A tyrosine on a short helix of the target, an inositol monophosphatase family protein from an unclassified Micromonospora, marks the site where a 70-residue minibinder is placed. Beside it lie a cluster of phenylalanines and a loop of isoleucine and proline. All structures and binding outcomes described here are predicted computationally rather than measured.

Target sequence: MTRLPCMMDAPRLDDNLLEFAIGLSERAGSLVAERFFAADFAPAIKADETEVTEADLAVEALIRGELTDRFPADGICGEETGATAGTSGRRWVIDPIDGTRYFAYRIPIFGTNLALEDQHGVALAVINQPVARQIIYAGRGRGCRVRTDGPDVAPVPD

Starting binder: MIKYYKFKIGFIAFIKEDAPAIYFKKNGKGYYIDYDPEDAPEVIEILKELIKEYNGKEISEEEARKIINQ

Backbone model:
């Protein structure tokens, strides 16, 4: 049964979908961090355009692979490889490395951004900063939350 | 003269006129990153932007050493 939009309620987000998106974002962020830490840091040599582009493409490919496997009918819109139309009326929006300038200069605050859009607007969003070990996420009907794993980055005195 | 800035997201920036650097920990391991001189002006501009956006707080050299040496 196709649900027609009206002026009333948007569906509440499925908890399993939100948890999948968080997990995918964590796996993607781990790959970004892995590429980041493969570099030399004393002195830091700025990542060239090829290194940044290869990292972006690898992370986007990981995300697209998982989304295509799990949600073959959903559209996917990526920063690097464009959009794939779906048939479900939903689409995933990917920013595999948010802050490529920081990544290039070896500054550890880049992130991976993932969102899902449907006929009601944005259904979920996940922003993962893997080196800062911070994930900000929100789902329709679920509010906005921040997850931190404690500091692997330098401790901040209160 | 070196100025030290601490960020809530867990790294320290060192701003010297033409020799910026940063320090952070990952999984208990400390990373000290300095930069080629030709990149220094751009890195300084980035760090200045981050001080504003992430509320970087100037700290003393003694405070910075304390954090680094933990």
């Amino acid at each position: 049964m196709t649900r027609l939009p009206c002026m009333m309620d948007a569906p509440r987000l499925d908890d399993n979908l939100l948890e999948f998106a968080i997990g995918l974002s964590e796996r993607a962020g781990s790959l970004v961090a892995e590429r980041f830490f493969a570099a030399d840091f004393a002195p830091a040599i700025k990542a060239d355009e090829t290194e940044v582009t290869e990292a972006d493409l690898a992370v986007e490919a990981l995300i697209r692979g998982e989304l295509t496997d799990r949600f073959p009918a959903d559209g996917i819109c990526g920063e690097e490889t464009g959009a794939t139309a779906g048939t479900s009326g939903r689409r995933w929006v990917i920013d595999p490395i948010d802050g490529t300038r920081y990544f290039a200069y070896r500054i550890p605050i880049f992130g991976t951004n993932l969102a899902l859009e449907d006929q009601h607007g944005v259904a979920l969003a996940v922003i993962n900063q893997p080196v800062a070990r911070q994930i900000i996420y929100a789902g329709r009907g679920r509010g906005c939350r921040v997850r931190t794993d404690g500091p692997d980055v330098a401790p901040v005195p209160d | 003269m070196i100025k030290y800035y601490k960020f809530k997201i867990g790294f320290i920036a060192f701003i010297k006129e033409d020799a910026p650097a940063i320090y952070f920990k990952k999984n208990g391991k400390g990373y000290y990153i300095d930069y080629d001189p030709e990149d220094a002006p751009e890195v300084i501009e980035i760090l200045k932007e981050l001080i504003k956006e992430y509320n970087g707080k100037e700290i003393s050299e003694e405070e910075a050493r304390k954090i680094i040496n933990q």

The binder's first helix lies against this tyrosine, target Y105, and against target R101, Y102, I107 and I109. Its sheet covers target F36, F37, F41, P108 and V131, and a loop pairs with the backbone of target A44. Below, names such as Y105 denote target residues, and positions belong to the binder. Each round modifies the baseline, the best design so far, and its substitutions are carried forward only if it ranks better.

Round 1 substitutes G to R at position 10, N to H at position 27 and E to R at position 42. The glycine and asparagine only graze the target, while the glutamate forms a salt bridge with R101 and a hydrogen bond to Y105. The variant ranks worse. Both bonds disappear, and the arginine at position 10 sits near R133, suggesting that added positive charge suits this surface poorly.

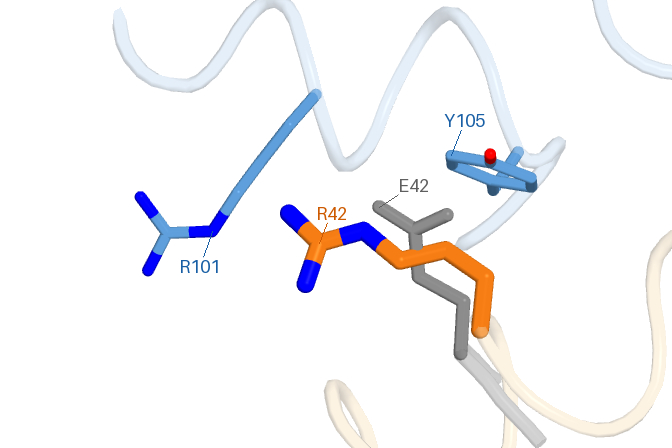
E to R at position 42 beside R101 and Y105, with the old side chain gray, the new one orange and target residues blue. Here and below, any dashes link polar atoms that lie close in one sampled model; only those that persist from model to model count as bonds in the text.

Round 2 tests Y to L at position 31, which lies against F37 and F41, and I to L at position 46, which meets R101, Y102, Y105 and I107. The ranking is essentially unchanged. Each leucine keeps its predecessor's partners, so hydrophobic character may matter more here than exact shape.

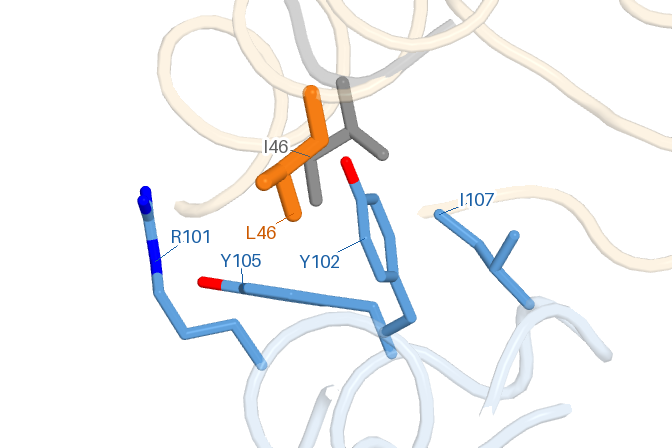
I to L at position 46, with R101, Y102, Y105 and I107.

Round 3 makes K to Y at position 26 and D to F at position 39. The lysine rests on F37 near the like-charged R133, and the aspartate touches Y105. The pair is predicted to improve binding and becomes the baseline. The tyrosine covers F37 and V131, while the phenylalanine reaches I45, K46 and Y105. Relief of repulsion and broader packing may both contribute.

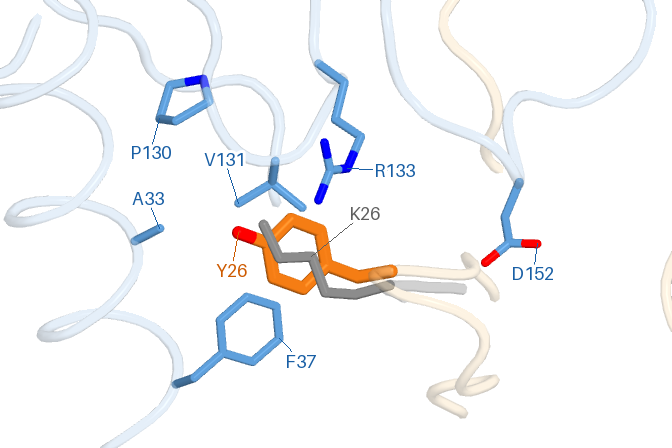
K to Y at position 26, with F37, V131 and R133.

Round 4 exchanges aromatics on the third strand: F to Y at position 24, which contacts F36, F37, P108 and V131, and Y to F at position 26, which contacts F37 and V131. The calculation disfavors the exchange. Position 26 keeps its partners, but position 24 loses V131 and position 36 loses a backbone hydrogen bond to A44. A hydroxyl may fit poorly at position 24, be useful at position 26, or both.

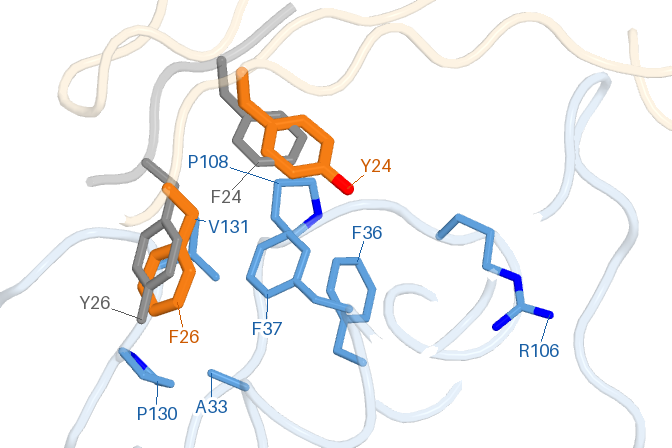
F to Y at position 24 and Y to F at position 26, with F36, F37, P108 and V131.

Round 5 introduces F to N at position 24, E to Q at position 45 and I to D at position 46. The phenylalanine occupies the patch around F37, the glutamate skims R101, and the isoleucine lies among R101, Y102, Y105 and I107. The design ranks about level with the baseline. The asparagine retains only P108 and the glutamine has no stable partner. A salt bridge from the aspartate to R101, with new packing of positions 11 and 22 on P108, may compensate.

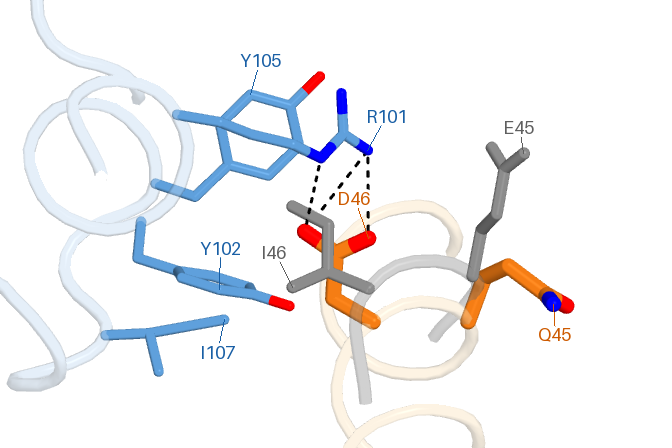
I to D at position 46 and E to Q at position 45, with R101, Y102, Y105 and I107.

Round 6 substitutes K to Y at position 6 and K to I at position 25, strand sites that brush P157 and D152, respectively. Predicted binding stays much the same. The tyrosine finds no lasting contact and the isoleucine scarcely reaches V131, consistent with peripheral roles.

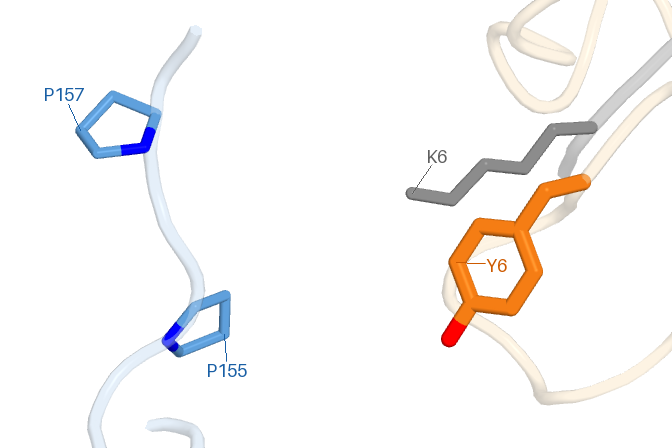
K to Y at position 6, with P155 and P157.

Round 7 combines I to V at position 9, in a loop against I109, with E to M at position 45, at the fringe of R101. The calculation shows no clear preference. Both contacts persist as before, which probably explains the tie.

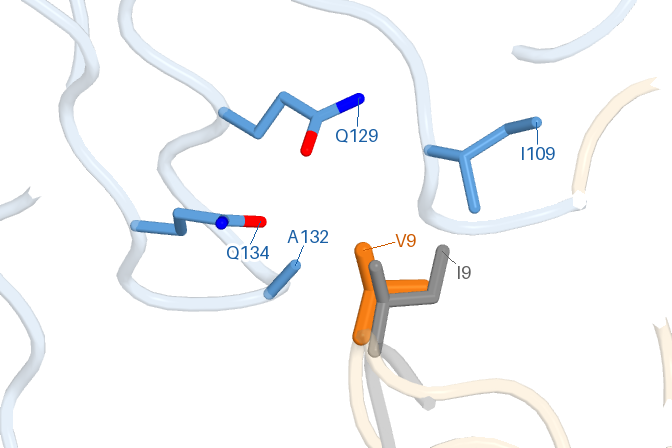
I to V at position 9, with I109, Q129, A132 and Q134.

Round 8 makes K to I at position 6, I to E at position 33 and E to Q at position 42. The lysine grazes P157, the isoleucine rests on F41 and the glutamate hydrogen-bonds to Y105. The set is predicted to impair binding. Position 6 gains V156 and position 33 forms a salt bridge with R106, but positions 31 and 33 leave F41, position 34 loses its backbone bond to A44, and the glutamine merely touches Y105. The new ion pair apparently cannot repay these losses.

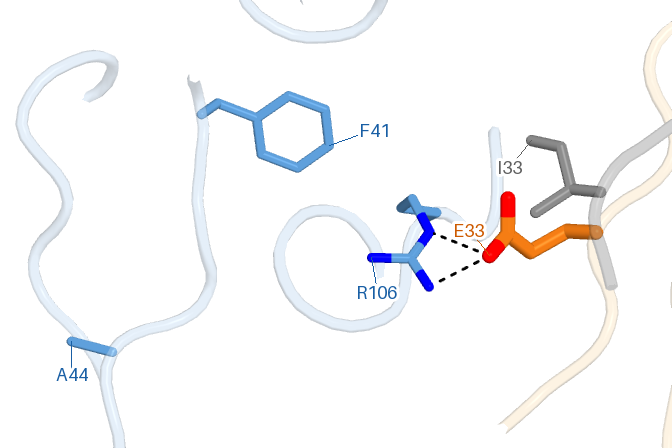
I to E at position 33, with F41, A44 and R106.

Round 9 tests K to S at position 8, Y to V at position 31 and F to D at position 39. The lysine has no regular partner, the tyrosine meets F37 and F41, and the phenylalanine meets I45, K46 and Y105. This design ranks better and becomes the baseline. The serine stays free, the valine keeps both aromatic partners, and the aspartate hydrogen-bonds to the K46 backbone. Position 34 also gains a backbone bond with F41. Closer pairing with this target loop is a plausible cause, though no single substitution can be credited.

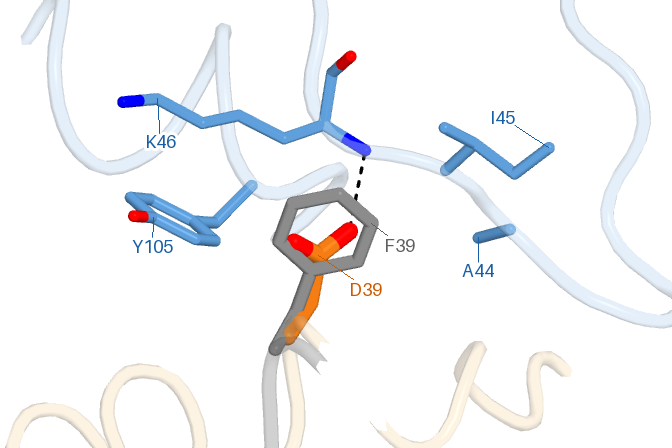
F to D at position 39, with A44, I45, K46 and Y105.

Round 10 alters loops: D to L at position 36, whose backbone bonds to A44, and G to A at position 56, which is off the interface. The rank hardly moves. The leucine trades that bond for contact with P43, and the alanine remains free. Position 39 loses K46 while position 35 bonds to the Y105 backbone, so gains and losses may cancel.

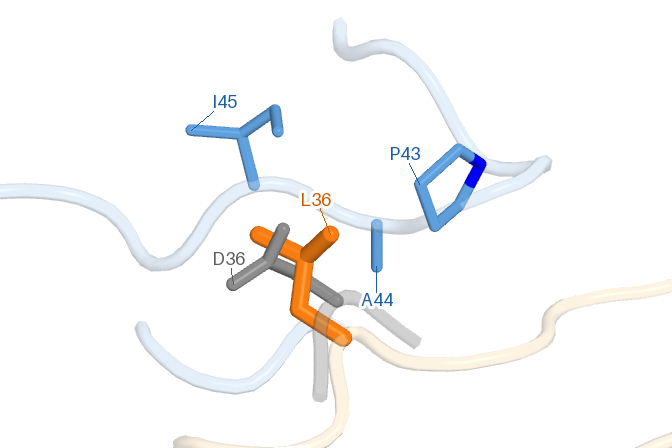
D to L at position 36, with P43, A44 and I45.

Round 11 substitutes Y to R at position 26, which lies on F37, V131 and R133, and L to A at position 50, which spans Y102 and I109. The calculation strongly disfavors the result. The arginine keeps only F37 and brings positive charge near R133, while the alanine falls short of I109. Repulsion and lost hydrophobic contact probably combine.

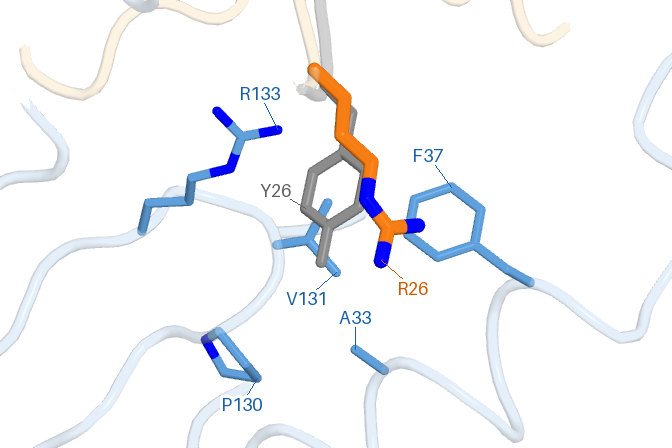
Y to R at position 26, with F37, V131 and R133.

Round 12 makes I to V at position 22, Y to M at position 26 and D to N at position 34. The isoleucine touches P108, the tyrosine covers F37, V131 and R133, and the aspartate's backbone pairs with F41 and A44. The variant ranks far worse. The valine loses contact, the methionine holds only F37, and the backbone bonds at positions 34 and 36 vanish, suggesting that both sheet and loop loosen.

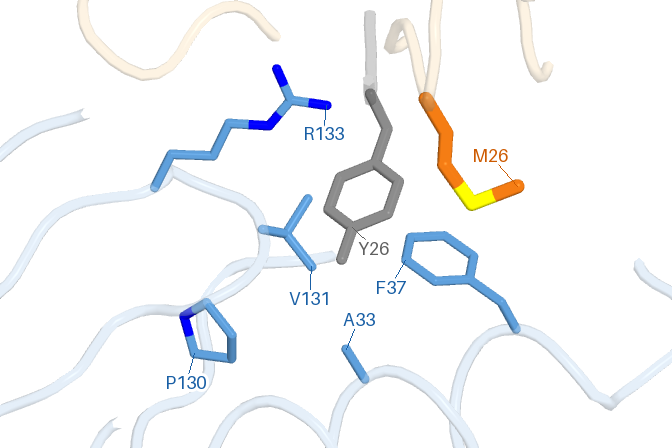
Y to M at position 26, with F37, V131 and R133.

Round 13 introduces F to L at position 24, V to R at position 31 and L to M at position 50. The phenylalanine contacts F37, P108 and V131, the valine F37 and F41, and the leucine Y102 and I109. Together they are predicted to impair binding severely. Position 24 loses V131, the methionine trades Y102 for I107, and hydrogen bonds to the F41, A44 and K46 backbone are lost. The arginine still meets both rings, but its bulk and charge may disturb the neighboring loop.

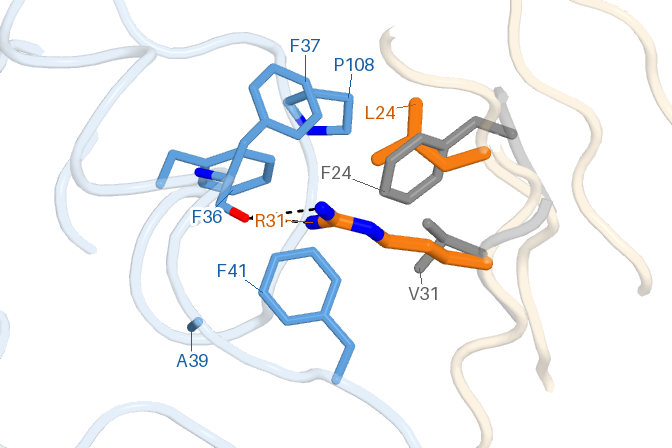
F to L at position 24 and V to R at position 31, with F37, F41 and P108, and the old binder overlaid on the new pose.

Round 14 tests F to Y at position 24, L to I at position 50 and E to D at position 53. The phenylalanine sits on F37, P108 and V131, the leucine on Y102 and I109, and the glutamate just reaches Y102. The design is disfavored by the calculation. The isoleucine preserves its contacts and the aspartate has none, while positions 24 and 31 both lose F37. As in round 4, the added hydroxyl may shift the sheet.

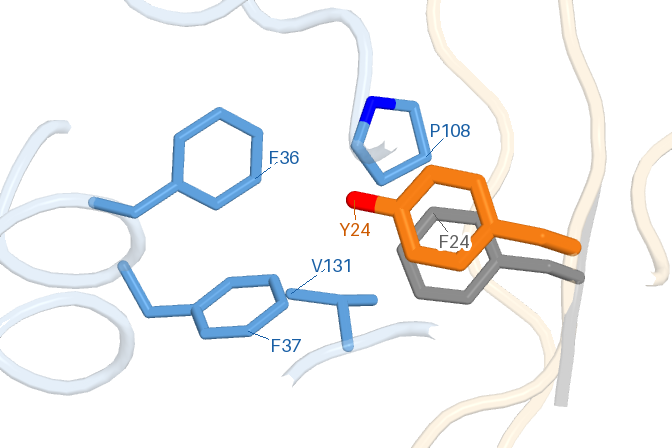
F to Y at position 24, with F36, F37, P108 and V131.

Round 15 pairs I to M at position 33, which rests on F41, with D to W at position 34, whose backbone bonds to F41 and A44. The pair ranks worse. The methionine adds F36 and R106, and the tryptophan adds A42 and P43 while keeping the backbone bonds. Position 31 loses F37, but the contacts do not otherwise explain the result.

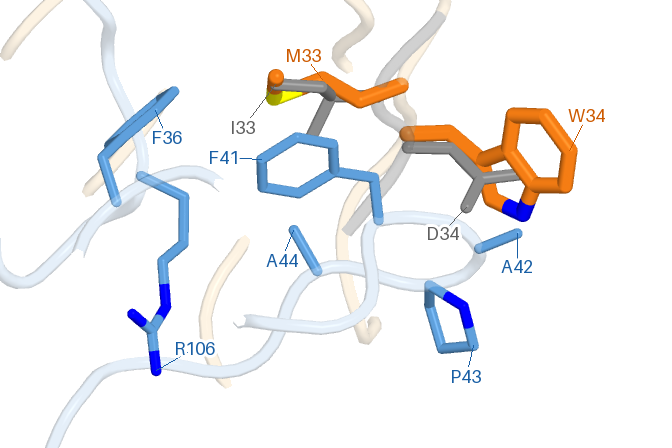
D to W at position 34 and I to M at position 33, with F41, A42, P43 and R106.

Round 16 makes D to E at position 39, which touches Y105 and bonds to the K46 backbone, and E to D at position 53, at the edge of Y102. These substitutions are predicted to impair binding. The glutamate keeps Y105 but loses K46, and position 53 loses contact. Since charge is conserved, side-chain length is the likely cause.

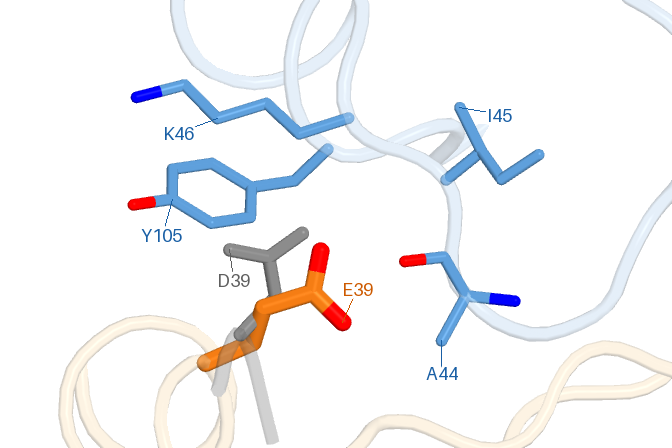
D to E at position 39, with A44, I45, K46 and Y105.

Round 17 substitutes F to W at position 11, Y to E at position 26 and E to L at position 42. The phenylalanine meets I109, the tyrosine F37, V131 and R133, and the glutamate pairs with R101 beside Y105. The ranking falls sharply. The tryptophan makes no stable contact, position 26 keeps only F37, and the leucine cannot form the salt bridge. Each loss may contribute, and the new acid finds no pairing with R133.

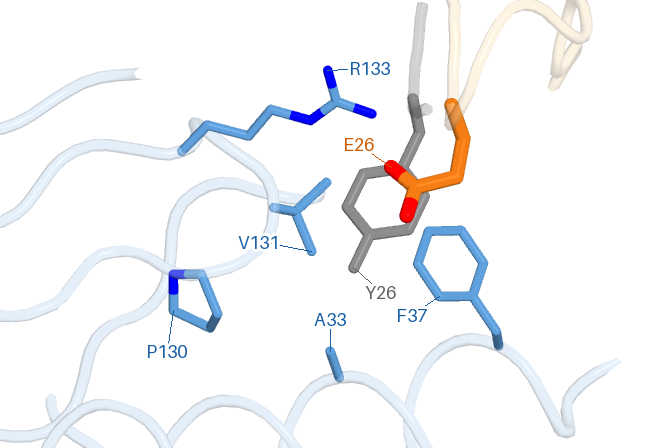
Y to E at position 26, with F37, V131 and R133.

Round 18 combines F to L at position 11, F to H at position 24 and I to A at position 33, whose original residues contact I109, the patch of F37, P108 and V131, and F41, respectively. The combination is heavily disfavored. The leucine shifts to P108, the histidine loses V131, and the alanine still touches F41. Reduced hydrophobic bulk across the sheet may be responsible, although position 24 accepts asparagine in round 5.

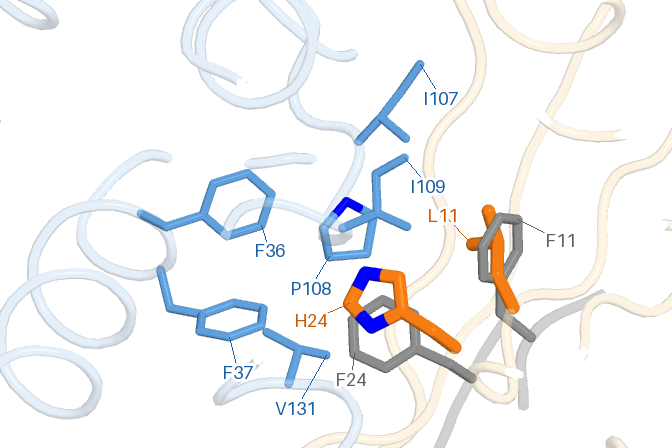
F to H at position 24 and F to L at position 11, with F37, P108, I109 and V131.

The best design overall is that of round 9: MIKYYKFSIGFIAFIKEDAPAIYFKYNGKGVYIDYDPEDAPEVIEILKELIKEYNGKEISEEEARKIINQ

It ranks far better than the start, and its interface is predicted with confidence. It carries K to S at position 8, K to Y at position 26 and Y to V at position 31, with position 39 back at its original aspartate.

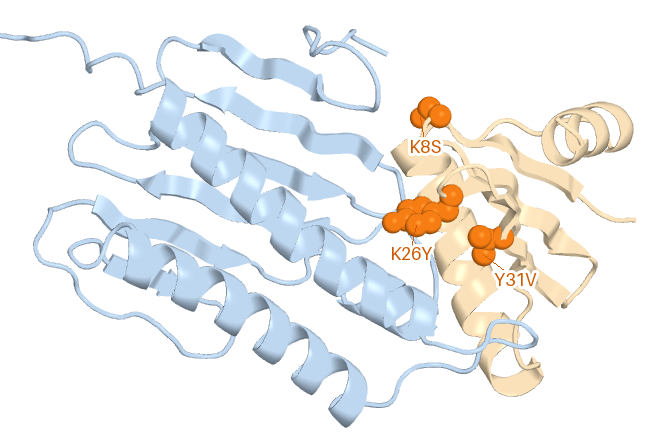
The final complex, with the target pale blue, the binder pale orange and side chains that differ from the start as orange spheres.

Because every round combines substitutions, preferences at single positions remain inferences. The predictions favor a hydrophobic sheet face with tyrosine at position 26 across F37, V131 and R133, a compact nonpolar residue at position 31, isoleucine at position 33 on F41, and phenylalanine at positions 11 and 24, although the latter is replaceable in one context. They also favor backbone pairing from positions 34 and 36 to the loop bearing F41 and A44, and aspartate over glutamate at position 39, beside K46. On the helix, they favor glutamate at position 42 near R101 and Y105 and leucine at position 50 between Y102 and I109, while position 46 accepts an aliphatic residue or an acid that pairs with R101. The calculation tends to disfavor positive charge near R101 or R133, charged residues against F41, tyrosine at position 24, and designs that gain peripheral contacts while loosening the packing on F37 and F41.